The target was the flagellar secretion chaperone FliS from Clostridiaceae: MTYANALNAYQQNSINTASKEKLLLMLYDGLVKFIKLGIVGIEEKDIKKSHENLIKAQNIILEFMATLNMELGGEMAKSLMLLYDYMYRRLVEANAKKDVEIAKEILEFAEELKTTFEEAYKIAKK

The starting design was an 82-residue minibinder: NYEHLSGEPLAILNDPVALRAAAEATPRLLREAWAALGSPAEAKRAFSEIAEIILGRRPSRDWFLRVARESGSEGISLEPDD

This is the structural model for those sequences.
Amino acid sequence: MTYANALNAYQQNSINTASKEKLLLMLYDGLVKFIKLGIVGIEEKDIKKSHENLIKAQNIILEFMATLNMELGGEMAKSLMLLYDYMYRRLVEANAKKDVEIAKEILEFAEELKTTFEEAYKIAKK
Amino acid sequence: NYEHLSGEPLAILNDPVALRAAAEATPRLLREAWAALGSPAEAKRAFSEIAEIILGRRPSRDWFLRVARESGSEGISLEPDD
Repeated sequence: MTYANALNAYQQNSINTASKEKLLLMLYDGLVKFIKLGIVGIEEKDIKKSHENLIKAQNIILEFMATLNMELGGEMAKSLMLLYDYMYRRLVEANAKKDVEIAKEILEFAEELKTTFEEAYKIAKK
Repeated sequence: NYEHLSGEPLAILNDPVALRAAAEATPRLLREAWAALGSPAEAKRAFSEIAEIILGRRPSRDWFLRVARESGSEGISLEPDD
């Protein structure tokens, strides 16, 4: 417990100082992983696994929609809001119907964005 | 609450074909804008700007740590690269 508390405090301090670029990459990595776990849950007919992981994916999308800076972002923010709204609605439907093809569609969007940002991060590091 | 997009709910949100088309275009437009940049400095600025747009404020620390733990994303370093 004491070791776990020290590790949590270290991680919380890193989040306070981490660049938004790194936070964004972590959230996209988590999004992709939750959708993949949700898909596995659907394929295994494991209702708890599919539901819990698809909800966690939805919660990441809701966070992006809630934190999107519409004033700074202009047309880009509008485009992102539409993308996130679509992804959110489709993930809700995928979970309600246990429809793996809908979840795979949204996984493709999430992976494309994650890859785009990972390549940008690699360039920015140099 | 999409009033900040147009001041009224967007009609596109009730048109699934148009919504999908708009959603599908966004990743491509980001890649094209990215590919048009000519230097690492421009790429860094663009990525920082997009991160500022998406994360208009920092996420809750507790929530973020749960996401990282539960997804298995704990291995991504949050330390500065310098």

The site spread across the target's helices. Binder helices 1 and 2 lay along target Leu82, Tyr86 and Glu112, helix 3 sat against target Glu21, Leu24 and Phe117, and helices 4 and 5 covered target Ile15, Met26 and Phe34. None of these binders was made or tested; all structures and effects on binding were computed. Each variant changed the reference, meaning the best binder so far, and was compared with it.

The first variant changed Leu5 to Gln, in a binder loop where the leucine rested on target Met81. With this change applied, predicted binding stayed about flat. The glutamine found no steady partner, suggesting that the leucine's contact contributed little.

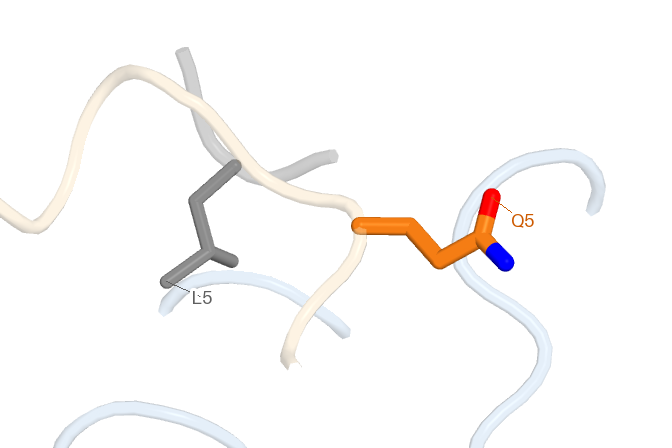
Leu5 to Gln, with the old side chain in gray overlaid on the new in orange; target residues, blue in other close-ups, are too distant to appear. Dashes in these pictures mark polar contacts in a single prediction; some don't hold up in repeat predictions, and the text doesn't count them.

In binder helix 1, Ile12 to Val shortened a side chain that touched target Leu82. When it was introduced, modelled binding was essentially unchanged. Valine still reached that leucine, so the extra carbon was probably dispensable.

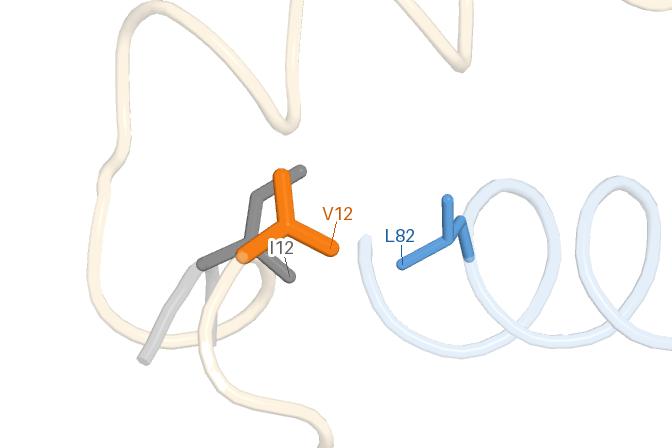
Ile12 to Val, beside target Leu82.

Tyr2 to Phe removed the hydroxyl from a binder loop residue that lay against target Met65, Met81 and Asp85 and hydrogen-bonded to the aspartate. Predicted engagement of the target persisted at about the same level. Phenylalanine held no lasting contact, which implied that this end of the binder was not a major anchor.

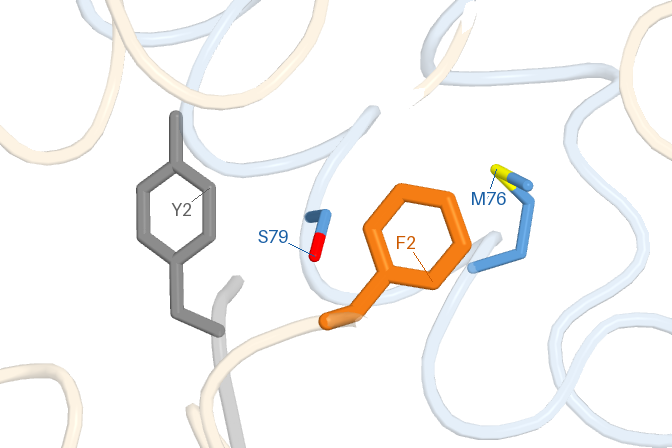
Tyr2 to Phe in overlay, with target Met76 and Ser79.

Leu19 to Val altered binder helix 2 where it met target Leu82 and Tyr86. Computed affinity was effectively unaltered. Valine kept both partners, and small gains and losses in packing along the helix may have cancelled.

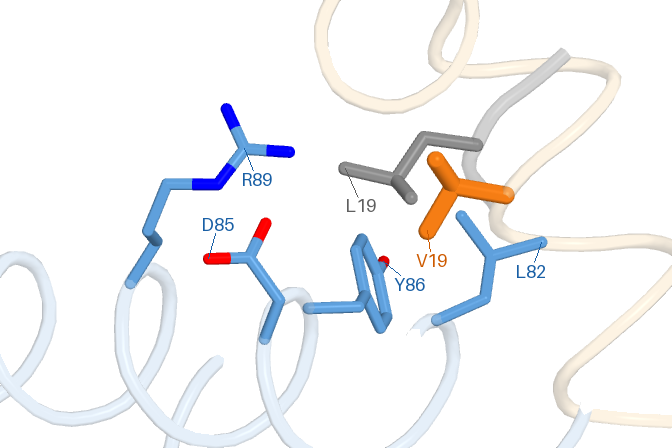
Leu19 to Val, with target Leu82, Asp85, Tyr86 and Arg89.

Arg28 to Glu and Glu70 to Arg reversed two binder charges together. Arg28, in helix 2, had only grazed target Glu112, while Glu70, in helix 4, had leaned on target Phe34 and formed a salt bridge with target Lys56. The pair appeared to leave predicted affinity far lower. The binder could not be placed with confidence, so no new contacts could be read. Both changes might have brought like charges together, but their effects were not separable.

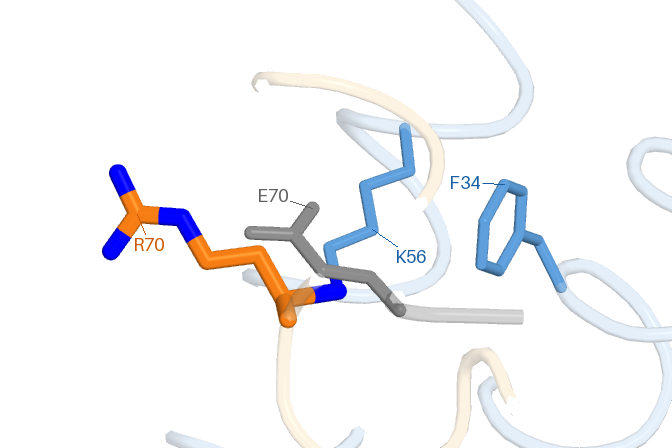
Glu70 to Arg, with target Phe34 and Lys56.

Leu65 to Phe and Glu70 to Lys were combined in binder helix 4, where the leucine touched target Ile15 and the glutamate met target Phe34 and Lys56. Following these changes, modelled binding was greatly reduced. The phenylalanine lay on target Asn8 and Gln12, the lysine merely brushed target Asn59, and binder Gly72 lost its backbone hydrogen bond to target Lys33. The missing salt bridge, the bulkier ring or both could have unsettled the helix.

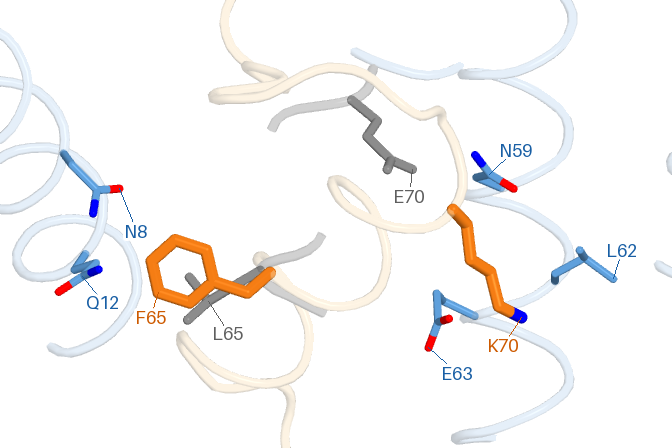
Leu65 to Phe and Glu70 to Lys in overlay, with target Asn8, Gln12, Asn59, Leu62 and Glu63.

Leu19 to Lys put a charge in binder helix 2, in place of the leucine lying on target Leu82 and Tyr86. Binding was predicted to stay roughly level. The lysine kept the tyrosine contact but came near the like charge of target Arg89, which lost its hydrogen bond to the backbone of binder Leu13. Exposure to solvent may have softened the repulsion.

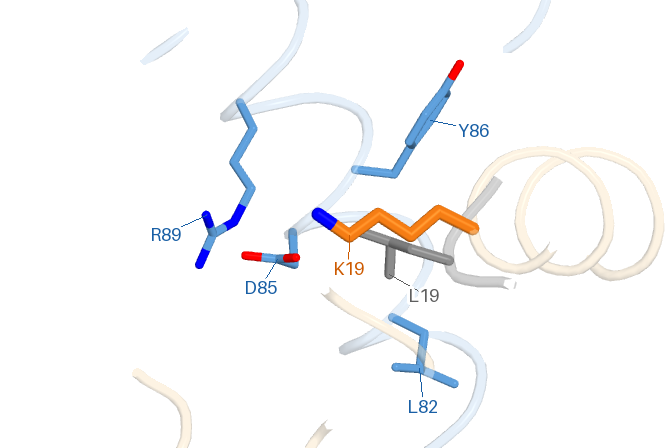
Leu19 to Lys, with target Leu82, Asp85, Tyr86 and Arg89.

Ser71 to Thr was paired with Leu78 to Ala. The serine, in binder helix 4, had sat against target Gly30 and Phe34, and the leucine, in helix 5, against target Ile15 and Ala18. When both entered the reference, computed binding weakened. Threonine kept the serine's partners and added target Lys33, whereas alanine made no steady contact. Lost hydrophobic packing was a plausible cause, though crowding by the branched threonine could not be excluded.

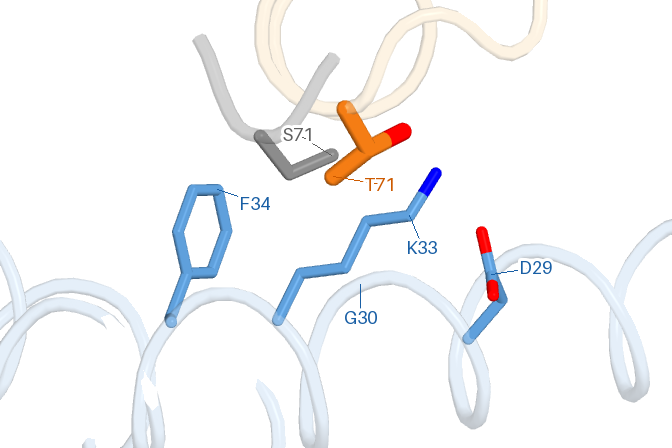
Ser71 to Thr, with target Asp29, Gly30, Lys33 and Phe34.

Phe47 to Ala and Trp63 to Leu replaced two binder aromatics. The phenylalanine, in helix 3, had nestled among target Glu21, Leu25, Phe117, Ala120 and Tyr121, and the tryptophan, in helix 4, had covered target Leu27, Ile60 and Glu63. Predicted engagement waned. Alanine reached only target Phe117, and leucine met target Asn59 and Glu63. Both smaller residues gave up nonpolar contacts, so either might have been responsible.

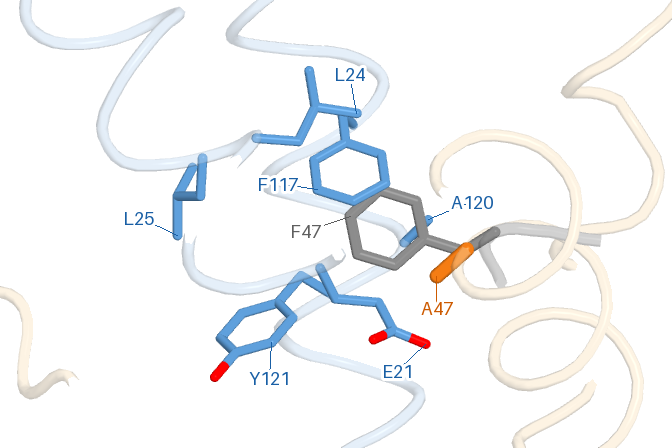
Phe47 to Ala, among target Glu21, Leu24, Leu25, Phe117, Ala120 and Tyr121.

Leu19 to Asn placed a small polar group where binder helix 2 touched target Leu82 and Tyr86. Expected affinity remained in the same class. Asparagine retained only the leucine contact. Since valine and lysine had also been tolerated, this position seemed to ask little of its side chain.

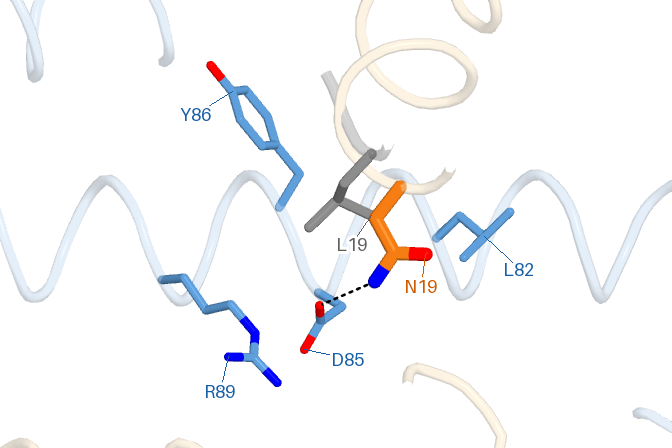
Leu19 to Asn, with target Leu82, Asp85, Tyr86 and Arg89.

Lys44 to Arg conserved the charge of a binder helix 3 residue that rested on target Ala124. It seemed to leave computed affinity about where it was. Arginine kept the contact and added a hydrogen bond to that alanine's backbone, perhaps worth little in competition with water.

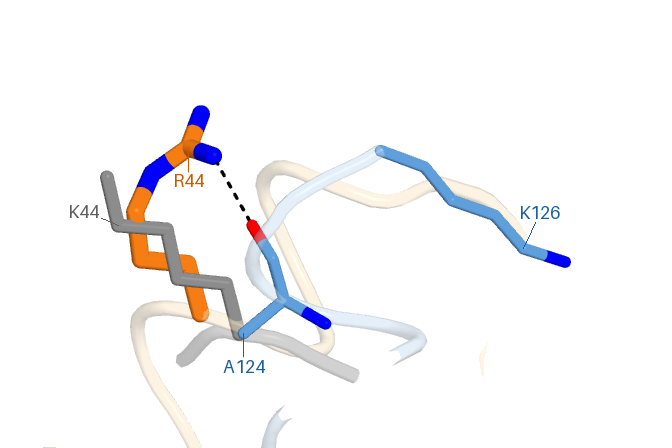
Lys44 to Arg, with target Ala124 and Lys126.

Pro27 to Val changed binder helix 2 where it faced target Leu83, Glu112 and Leu113. Following this change, predicted binding was enhanced, and the variant became the reference. Valine touched the same residues, while binder Ala43 gained contact with target Ala124 and binder Ile54 formed a backbone hydrogen bond with target Leu68. Proline lacks the amide hydrogen needed for helical hydrogen bonding, so a more regular helix was a likely explanation.

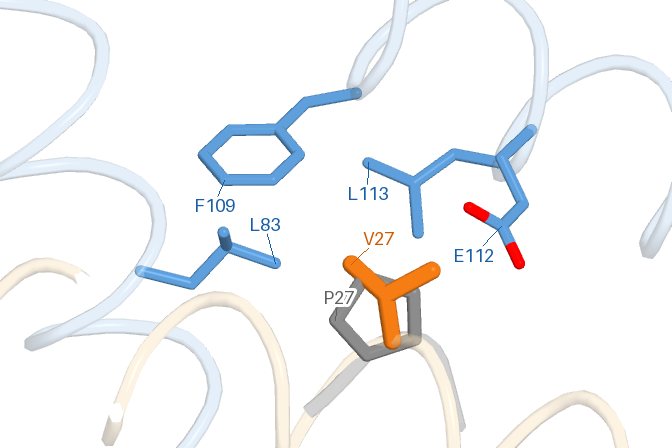
Pro27 to Val, with target Leu83, Phe109, Glu112 and Leu113.

On this reference, Glu70 to Met neutralized the binder helix 4 residue that touched target Phe34 and paired with target Lys56. With methionine in place, modelled binding went down. It lay against the lysine but could form no salt bridge. This single change pointed to a preference for an acid here, consistent with both earlier variants that carried a positive charge at this position.

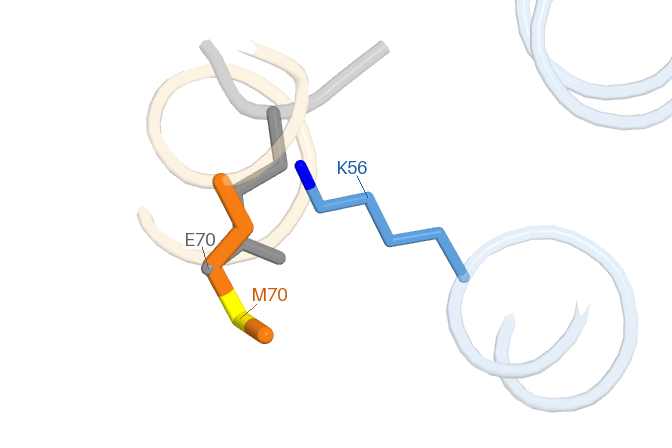
Glu70 to Met in overlay, with target Lys56.

Arg31 to Glu reversed a charge in binder helix 2 that had formed a salt bridge with target Glu112. When it was introduced, predicted binding hardly moved. The two acids now lay close together, but new hydrogen bonds, from binder Thr26 to the backbone of target Ser79 and from binder Arg61 to target Asn16, may have compensated. Alternatively, the bridge had been worth little.

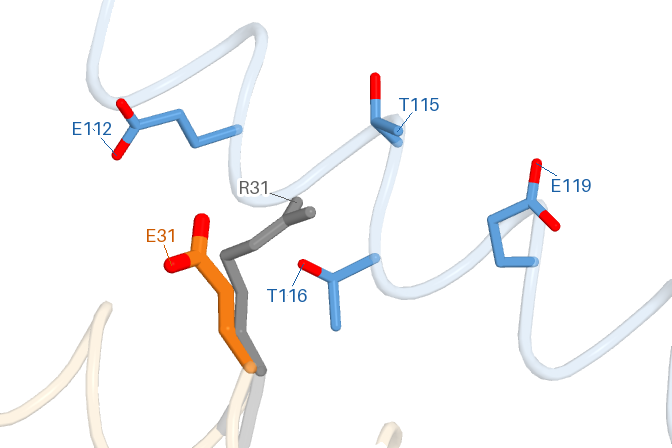
Arg31 to Glu, with target Glu112, Thr115, Thr116 and Glu119.

Ile12 to Trp was combined with Ile50 to Ser. In the reference, binder Ile12 only skimmed target Leu82, while binder Ile50, in helix 3, pressed on target Met76 and Phe117. Computed engagement declined. Tryptophan settled on the leucine, and serine kept only the phenylalanine. A small polar residue in a hydrophobic patch was a likely liability, although the tryptophan's share was unknown.

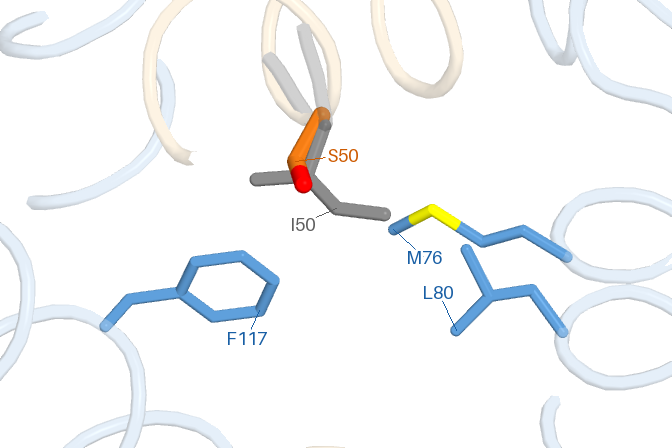
Ile50 to Ser, with target Met76, Leu80 and Phe117.

Leu30 to Trp enlarged a binder helix 2 residue that touched target Met76. Predicted affinity was compromised. The ring reached target Leu80 and Phe117 as well, but binder Val27 lost target Leu113, and binder Ile54 lost its backbone bond to target Leu68. The added bulk probably disturbed its neighbours more than its own contacts repaid.

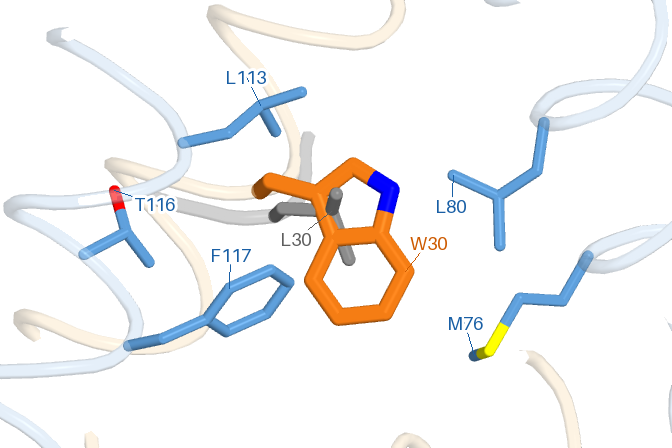
Leu30 to Trp, with target Met76, Leu80, Leu113, Thr116 and Phe117.

Trp34 to Val shrank a residue one turn further along binder helix 2, where the ring had rested on target Ala120. The change appeared to leave modelled affinity higher, and it was carried forward with Val27. The new valine met target Thr116, Glu119 and Ala120, and binder Leu37 reached target Ile123. The compact side chain presumably let the helices fit more closely.

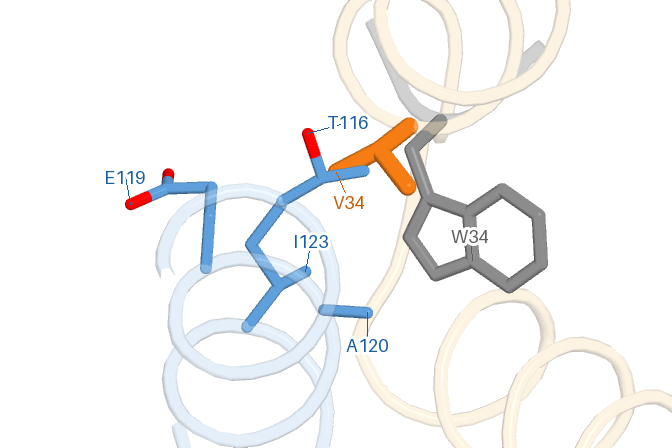
Trp34 to Val, with target Thr116, Glu119, Ala120 and Ile123.

Pro9 to His, in binder helix 1, came with Ser77 to Leu, in helix 5. The proline had scarcely reached target Leu82, and the serine had only brushed target Lys22. Following both changes, predicted binding was enhanced, and both were kept. Histidine lay against target Lys78 and Leu82, and leucine among target Ile15, Lys22, Leu23 and Met26. Each plausibly covered underused surface, but neither was examined alone.

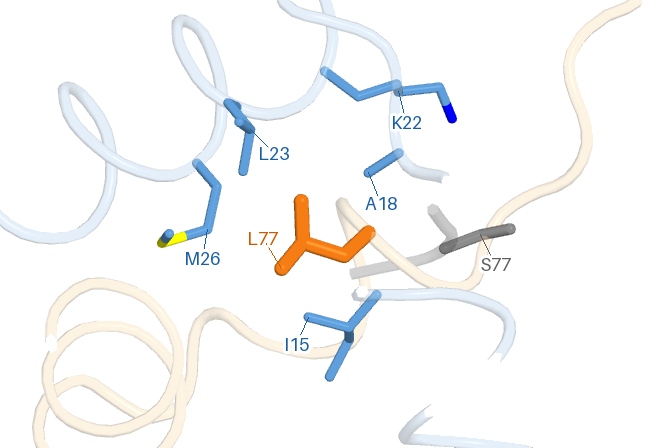
Ser77 to Leu, with target Ile15, Ala18, Lys22, Leu23 and Met26.

The best design carried His9, Val27, Val34 and Leu77, and ranked far above the start in predicted binding: NYEHLSGEHLAILNDPVALRAAAEATVRLLREAVAALGSPAEAKRAFSEIAEIILGRRPSRDWFLRVARESGSEGILLEPDD

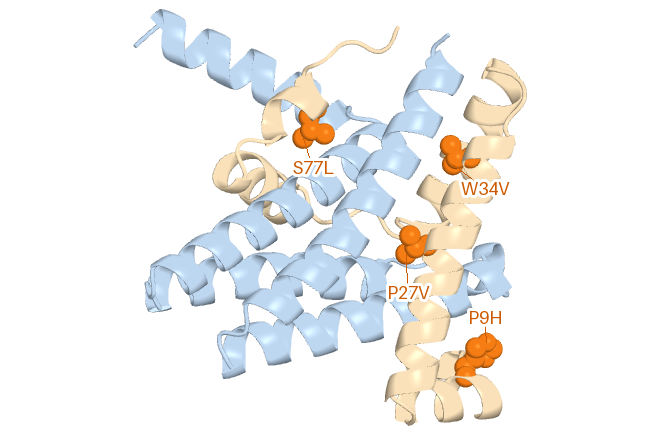
The final complex, with the target pale blue, the binder pale orange and the side chains that differ from the start as orange spheres.

Overall, the predictions favored a binder with hydrophobic side chains sized to their sites. Along binder helix 2, that meant valine over proline at 27, leucine over tryptophan at 30, and valine over tryptophan at 34. In helix 4, they favored an acid at binder position 70, opposite target Lys56, and every variant that removed it ranked lower.

Paired changes gave less direct support for aromatics at binder positions 47 and 63, facing target Phe117 and Leu27 respectively, and for aliphatic residues at binder position 50, beside target Met76, and at 77 and 78, beside target Ile15. Binder His9 had the same qualified support, while binder positions 2, 5, 19, 31 and 44 tolerated the replacements tried. The features to avoid, by these predictions, were proline in the middle of helix 2, oversized rings on its contact face, loss of the acid at 70 and, probably, small or polar residues over the target's hydrophobic patches.